# Side-chain variants of a nanobody against a response regulatory domain

A helical aspartate stands out among the leucines and methionines of the site considered here, a largely hydrophobic patch on a response regulatory domain-containing protein from Pseudomonadaceae. The binder is a nanobody (VHH).

Target sequence: MSADAENVVLIVEDEPLILMLLADYLSGVGYRVLQAENGEQAFEILATKPHLDLMITDYRLPGGISGVQIAEPAVKLRPELKVIFISGYPAEIVDSGSPIAAKAPILAKPFTMETLQSQIQELLA

Starting nanobody sequence: QLQLVESGGGLVQAGGSMRLSCAASRNIINYAWGWHRQAPGKQRELVAKISRDGPEEADSVKGRFTISRDNTKNTVYLQMNSLKVEDTAVYYCAAAEDGTLITYWGQGTQVTVSS

Predicted complex (target, then binder):
């Protein structure tokens, strides 16, 4: 298929070393990666209206912001956008009552990078 | 559990050099490593990190600080040159395990730069 159809992934993760691990892995397997350390950076990136196929976000972020609060407006502006939530306690996302939380895959910690890539491939296939 | 022990901190005059070490309790090859610092009254900030793609230093210390590692000794280093008074802080070693999204921290070592 066309090399010009490179998939673009936004990662929202507040731990810098973990963000680096995720970004390095996904770039290494062929995604174009945009990185945000918090909700403010994520919103700044989204406001530039980049091409974006997937958002991967922690559910709990600093400042009392949840990954759902980032993903909901993003999907509203971009209905084709896929979302994966990462959480150490997945029930909290289900209990949020958000429609996007009911539909999006939740990747429970701990996980392998291979599991993450498989989830992405399923979503983007 | 991964345990991290920092060493090498202390008192140094401005313009001087100092090398910090971070020893890990086990052999973990696929970790991302970082040095963070926290100055009095400030938030903890990342100053250098290293992964399989190599080292990267923060803009505030670029050209003066260098992170490196010795996988055979499970040790990460921070070489600090041309030290300034504003580099005074507690320095923390951190490691992030591949795929678990857990960061392990050392207890910190004080670096004090006098004018």
């Amino acid at each position: 298929m066309s090399a010009d159809a490179e998939n673009v992934v936004l990662i929202v993760e507040d731990e810098p070393l973990i963000l680096m691990l995720l970004a390095d892995y996904l770039s290494g397997v062929g995604y174009r990666v945009l990185q945000a350390e918090n909700g403010e950076q994520a919103f700044e990136i989204l406001a530039t209206k980049p091409h974006l196929d997937l958002m991967i976000t922690d559910y709990r972020l600093p400042g009392g912001i949840s990954g759902v609060q980032i993903a909901e407006p993003a999907v509203k502006l971009r209905p084709e956008l896929k979302v994966i939530f990462i959480s150490g306690y997945p029930a909290e996302i289900v209990d949020s009552g958000s429609p996007i939380a009911a539909k999006a895959p939740i990747l429970a910690k701990p996980f392998t990078m291979e599991t993450l890539q498989s989830q992405i491939q399923e979503l983007l296939a | 559990q991964l345990q991290l022990v920092e060493s090498g901190g202390g008192l140094v005059q401005a313009g001087g050099s100092m090398r910090l070490s971070c020893a890990a309790s086990r052999n973990i090859i696929n970790y991302a490593w970082g040095w963070h610092r926290q100055a009095p009254g400030k938030q903890r900030e990342l100053v250098a990190k290293i992964s399989r793609d190599g080292p990267e230093e923060a803009d505030s210390v670029k050209g003066r600080f260098t992170i490196s590692r010795d996988n055979t000794k499970n040790t990460v280093y921070l070489q600090m040159n041309s030290l300034k008074v504003e580099d005074t802080a507690v320095y923390y070693c951190a490691a992030a395990e591949d795929g678990t999204l857990i960061t392990y921290w050392g207890q910190g070592t004080q670096v004090t730069v006098s004018s």

Residues are numbered sequentially along each chain, without an antibody numbering scheme. All structures are computed, and each effect on binding is judged from the predicted interface rather than measured.

In the starting design, binder Ala32 in CDR1 rests on target Leu21. In CDR2, Lys49 and Ser51 lie against target Met20, and Ser51 hydrogen-bonds to the aspartate, target Asp24, which also has binder Asp53 nearby. In CDR3, Ala96 meets target Leu17, Thr100 meets target Pro110, Leu101 sits among target Ile18, Leu22 and Phe111, and Thr103 hydrogen-bonds to target Glu15. Each design is compared with the parent sequence, meaning the best up to that point.

(1) With A96L in CDR3, predicted affinity falls. The alanine methyl group lies against target Leu17, whereas the leucine variant cannot be placed on the target with confidence. Leucine suits a hydrophobic neighbour chemically, so its bulk is the likelier difficulty. Ala96 is retained.

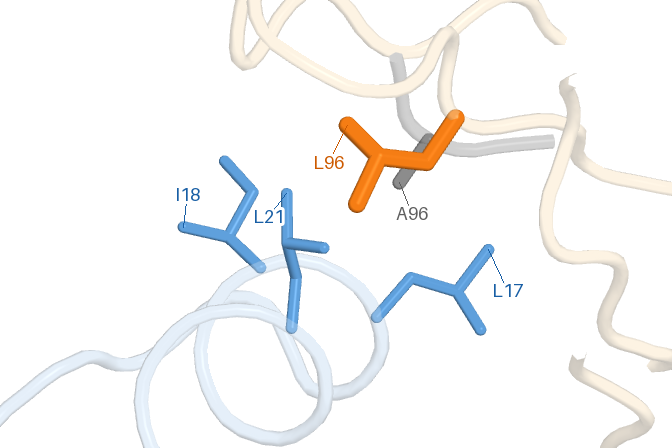
A96L beside target Leu17, Ile18 and Leu21, with the old side chain in gray, the new one in orange and target residues in blue. Each close-up shows one of several predicted models, with close polar atoms joined by dashes; the text goes by what most predictions agree on, which may be fewer bonds.

(2) The predicted effect of A96F is negative. A rigid aromatic ring replaces the methyl group facing target Leu17, and no reliable binding mode emerges. There may be too little room between CDR3 and the target helix for the ring.

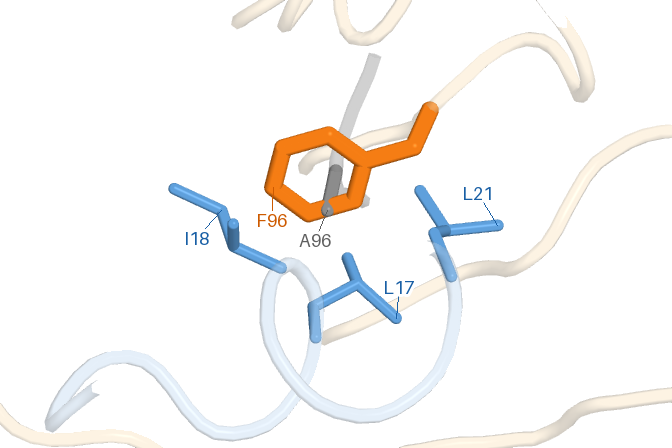
A96F with target Leu17, Ile18 and Leu21.

(3) L101T, also in CDR3, makes predicted affinity fall. Leucine reaches target Ile18 and Leu22 on the helix and Phe111 in a loop, while threonine leaves the complex uncertain. A shorter, polar side chain probably cannot fill this nonpolar space, and the parent sequence keeps Leu101.

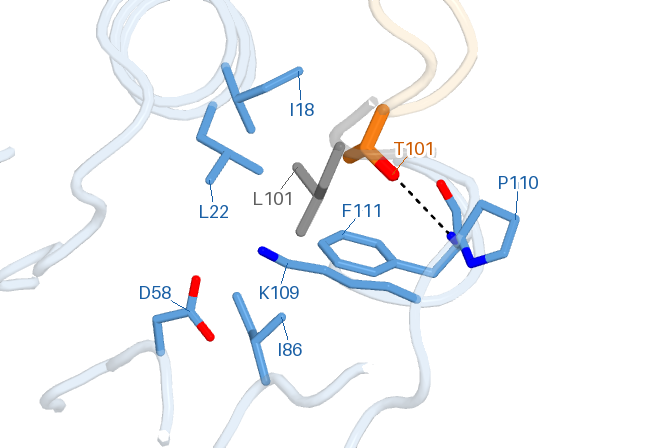
L101T among target residues including Ile18, Leu22, Pro110 and Phe111.

(4) The pair A32W/R52M, spanning CDR1 and CDR2, has a negative predicted effect. Binder Ala32 touches target Leu21 in the parent sequence, and binder Arg52 has no lasting partner. The variant has no dependable orientation, and this design alone cannot apportion the loss between the mutations.

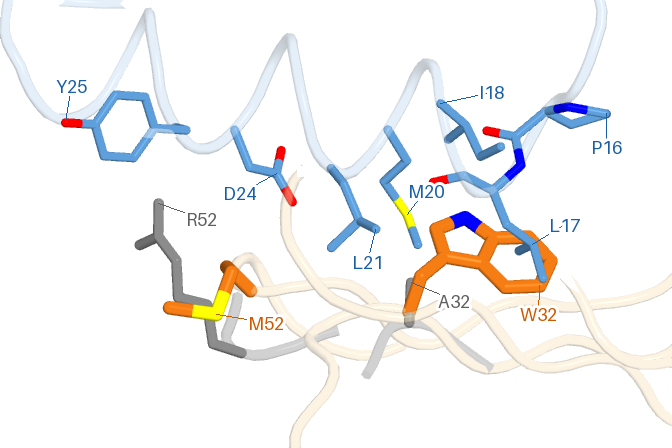
A32W/R52M laid onto the parent pose, near target Leu17, Met20, Leu21, Asp24 and Tyr25.

(5) For A32W alone, predicted affinity falls. The small contact with target Leu21 gives way to a poorly defined complex, suggesting that the indole crowds the helix. Tryptophan is thus sufficient for a loss without any change at binder position 52.

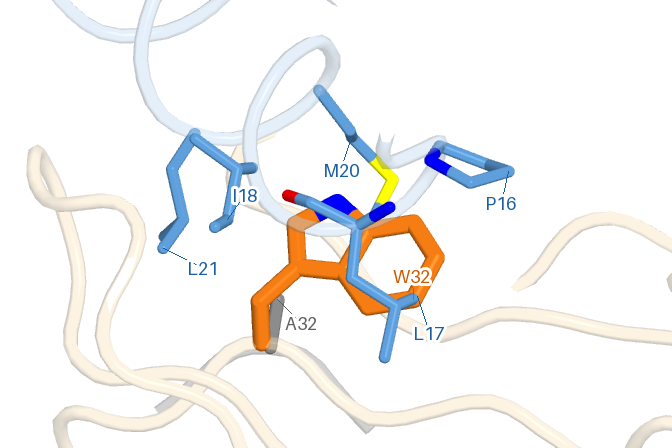
A32W superimposed on the parent pose, with target Pro16, Leu17, Ile18, Met20 and Leu21.

(6) G34F/I102L leaves predicted affinity about level. In CDR1, Gly34 only grazes target Leu17, whereas phenylalanine lies against both Leu17 and Met20; in CDR3, position 102 loses its faint contact with target Ile18. The nanobody also shifts. Its Gly99 forms a backbone-to-backbone hydrogen bond with target Met113, its Thr103 meets target Leu17, and its Trp105 hydrogen-bonds to target Glu15. Meanwhile binder Ala32 leaves target Leu21, and binder Lys49 and Ser51 leave target Met20. Gains and losses appear to cancel, and neither mutation is kept.

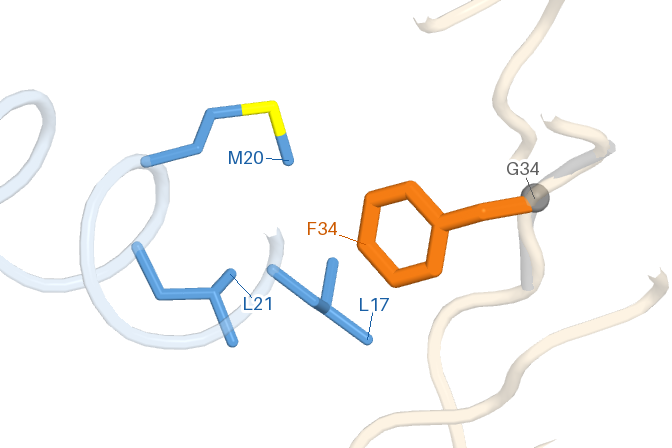
G34F with target Leu17, Met20 and Leu21, the old binder laid onto the new pose.

(7) A96Y is negative in its predicted effect. With tyrosine in place of the alanine against target Leu17, the nanobody finds no convincing position. As with phenylalanine, the size of the ring is a plausible cause.

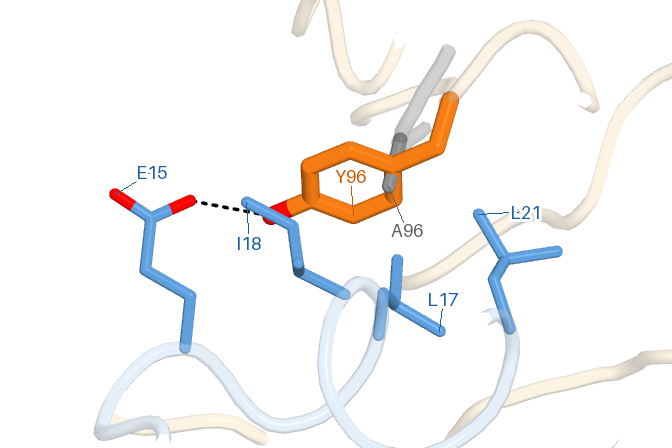
A96Y near target Glu15, Leu17, Ile18 and Leu21.

(8) When A32I/A96L is introduced, predicted affinity falls. The alanines facing target Leu21 and Leu17, respectively, are both enlarged, and the resulting complex is uncertain. Because A96L is unfavourable by itself, the separate effect of isoleucine at binder position 32 remains unknown.

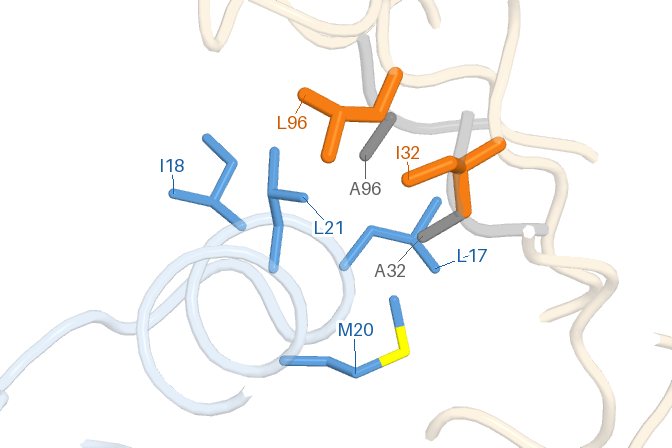
A32I/A96L with target Leu17, Ile18, Met20 and Leu21.

(9) For A96H, the predicted effect is negative. Histidine brings a polar ring to where alanine meets target Leu17, and no trustworthy pose results. Aliphatic, aromatic and polar replacements all rank below alanine, which points to size as their shared liability.

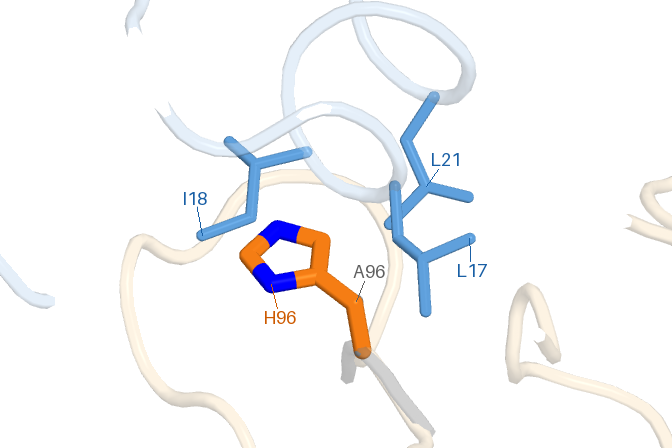
A96H overlaid on the parent pose, beside target Leu17, Ile18 and Leu21.

(10) I102L on its own has a roughly neutral predicted effect. The marginal contact of isoleucine with target Ile18 disappears, while neighbouring binder Thr103 settles against that residue. Position 102 seems to contribute little with either isomer, and the parent sequence stands.

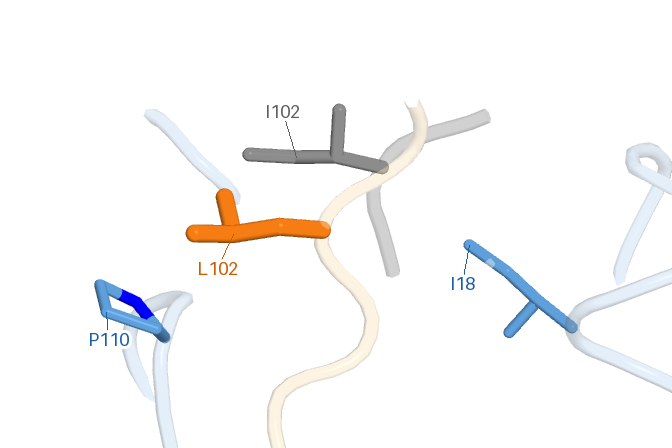
I102L with target Ile18 and Pro110.

(11) After R52S in CDR2, predicted affinity is essentially unchanged. Neither arginine nor serine engages the target consistently, so the long, positive side chain appears dispensable in this background. The mutation is not carried forward.

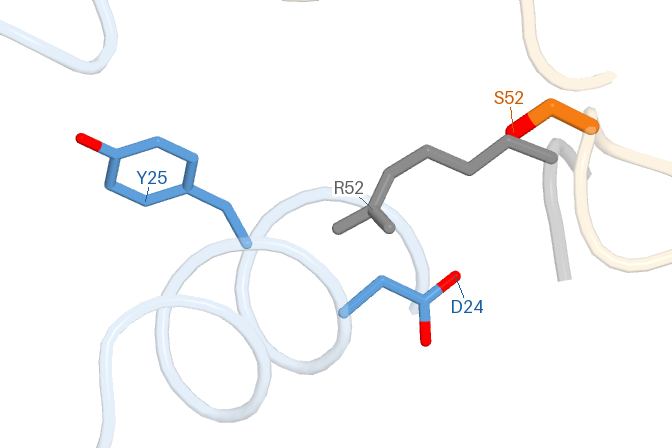
R52S near target Asp24 and Tyr25.

(12) With D98R in CDR3, predicted affinity rises. Aspartate only brushes target Leu21 and Met113, whereas arginine lies against Leu21, presumably through the nonpolar stem of its side chain. Elsewhere, binder Arg52 gains a backbone hydrogen bond with target Asp24, and binder Asp53 is no longer close to that like charge. Better packing and reduced repulsion may both contribute. This design becomes the parent sequence.

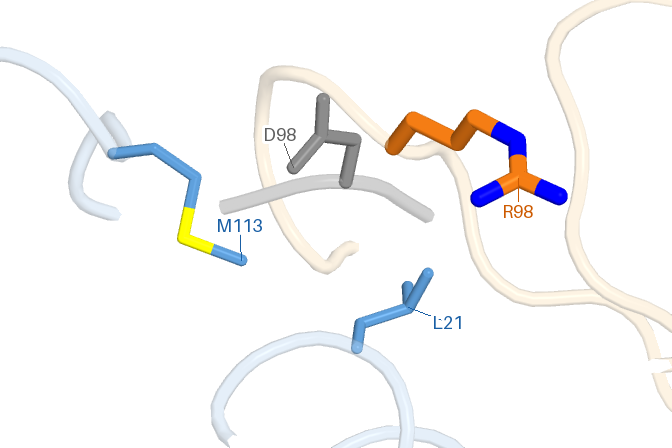
D98R with target Leu21 and Met113.

(13) The predicted effect of S51L in CDR2 is positive. Serine in the parent sequence rests on target Met20, while leucine extends across Met20, Leu21 and Asp24, probably burying more of the helix surface. Binder Arg52 exchanges its packing and backbone hydrogen bond with target Asp24 for a salt bridge. In addition, binder Ala32 reaches target Leu17 and binder Arg98 reaches target Tyr25. Leu51 joins the parent sequence.

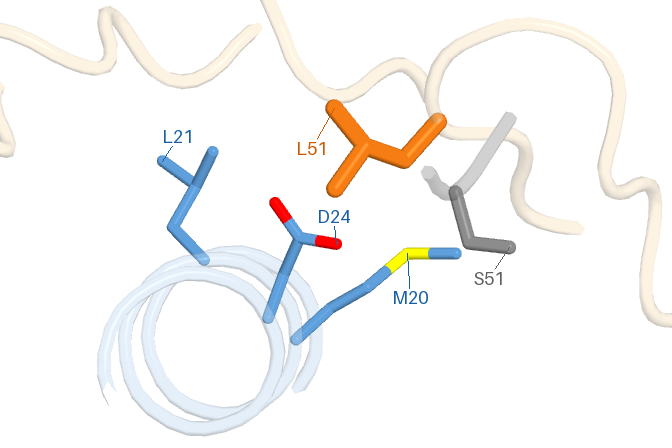
S51L beside target Met20, Leu21 and Asp24.

(14) With A96Y/T100Y, both in CDR3, predicted affinity falls steeply. In the parent sequence Ala96 meets target Leu17 and Thr100 only skims target Pro110 and Phe111; the variant cannot be positioned reliably. The result agrees with crowding at position 96, although the share due to Tyr100 is not isolated. Both mutations are set aside.

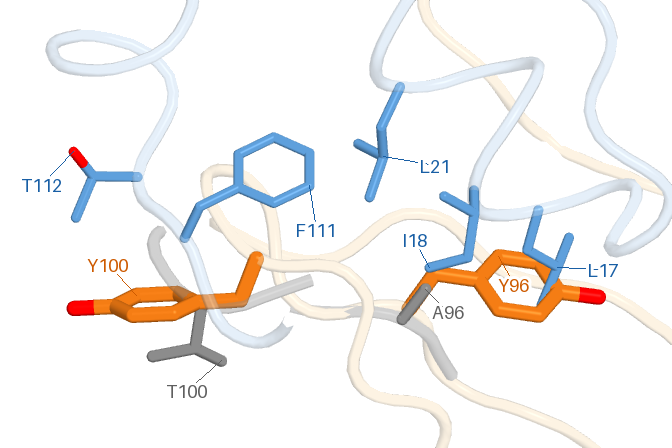
A96Y/T100Y laid onto the parent pose, with target Leu17, Ile18, Leu21, Phe111 and Thr112.

(15) L51I has a negative predicted effect. Isoleucine keeps the contact with target Met20 but gives up Leu21 and Asp24. Binder Arg98 also parts from target Leu21 and Tyr25, and binder Thr103 loses its hydrogen bond to target Glu15. A new backbone hydrogen bond from binder Gly99 to target Met113, and contact between binder Leu101 and target Leu22, evidently do not compensate. Shape seems to matter here, since isoleucine is as large as leucine but branches nearer the backbone. Leu51 stays.

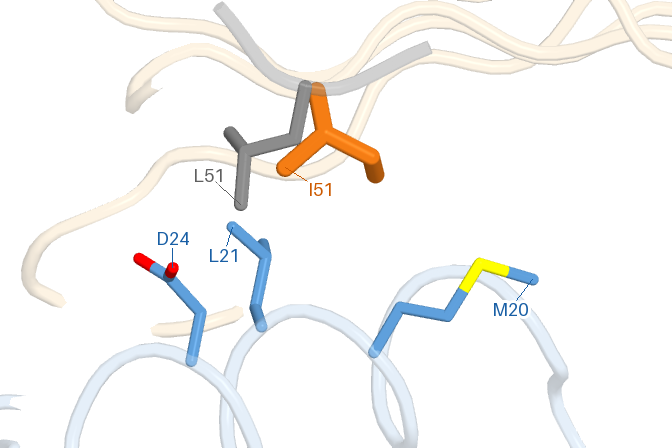
L51I beside target Met20, Leu21 and Asp24.

(16) R52Y/G54R, both in CDR2, makes predicted affinity rise. The salt bridge with target Asp24 passes from binder position 52, where tyrosine makes only glancing contact with the aspartate, to position 54, where glycine had lightly touched target Met20. Binder Arg98 loses its contact with target Tyr25. Position 54 may offer arginine a better approach to the carboxylate, but neither mutation is examined alone. Both enter the parent sequence.

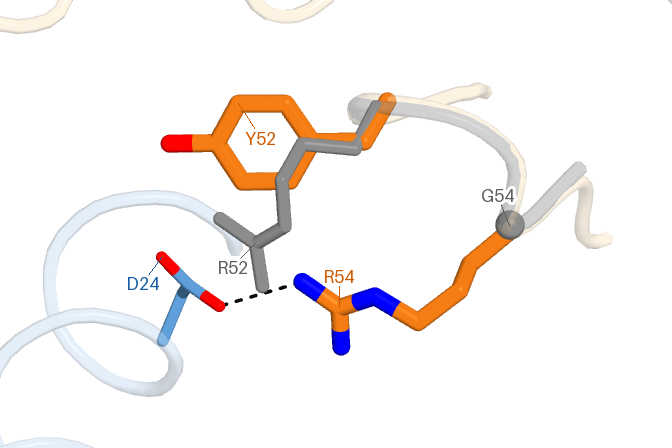
R52Y/G54R with target Asp24.

(17) For L51H/A96L, the predicted effect is strongly negative. Binder Leu51 spans target Met20, Leu21 and Asp24, and binder Ala96 faces target Leu17; with both replaced, no credible arrangement remains. A96L is already unfavourable in an earlier background, and a polar ring at position 51 may compound the loss. The parent sequence is unchanged.

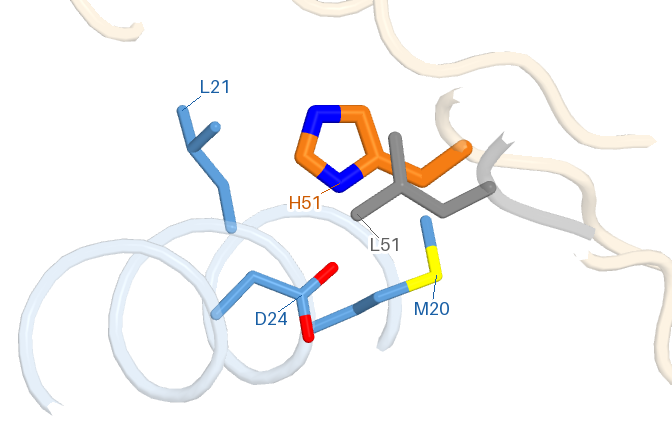
L51H with target Met20, Leu21 and Asp24.

(18) With W33M/Y52F, spanning CDR1 and CDR2, predicted affinity rises. Both before and after, position 33 only grazes target Leu17 and position 52 only grazes target Asp24, so their own contacts do not explain the gain. New contacts appear elsewhere, joining binder Lys49, Glu56 and Thr103 to target Leu17, Met20 and Ile18, respectively. The pair may help the loops settle against the helix, and both mutations are kept.

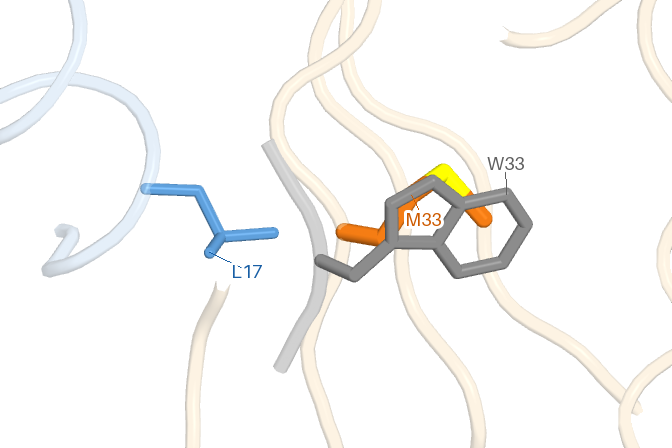
W33M beside target Leu17.

Design 18 is the best overall. It differs from the start by W33M/S51L/R52F/G54R/D98R, its predicted affinity is far higher, and its interface is modelled with confidence.

Final nanobody sequence: QLQLVESGGGLVQAGGSMRLSCAASRNIINYAMGWHRQAPGKQRELVAKILFDRPEEADSVKGRFTISRDNTKNTVYLQMNSLKVEDTAVYYCAAAERGTLITYWGQGTQVTVSS

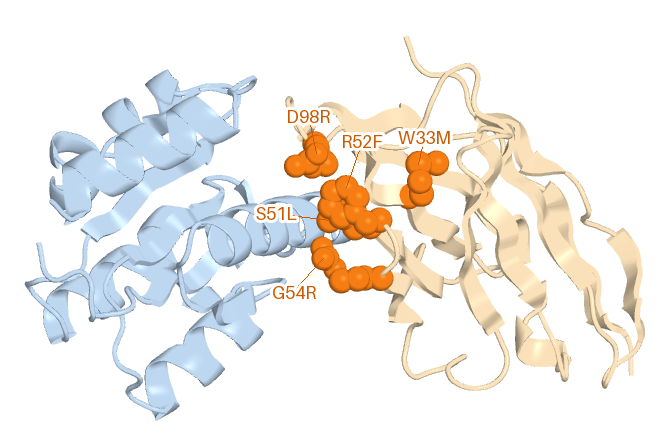
The whole final complex, with the target in pale blue, the binder in pale orange and side chains that differ from the start as orange spheres.

The predictions favour a binder that closely covers the hydrophobic helix face formed by target Leu17, Met20 and Leu21. Leucine suits binder position 51, where it spans target Met20, Leu21 and Asp24, and position 101, where in the final design it links target Leu21 and Leu22 with Phe111 and Met113. Alanine suits binder positions 32 and 96, which appear to lie too near the helix for bulky groups. Binder Lys49, Glu56 and Thr103 extend the contact along the helix, and framework Leu46 meets target Pro16.

Around this core, the predictions favour arginine over aspartate at binder position 98, against target Leu21, and a CDR2 arginine paired with target Asp24. The best design supplies that charge from position 54, alongside Phe52 and Met33, whose individual contributions are unresolved. The changes to avoid are larger side chains at binder position 96, tryptophan at 32, the short, polar threonine at 101 and the β-branched isoleucine in place of Leu51. An acidic binder residue close to target Asp24 is probably best avoided as well.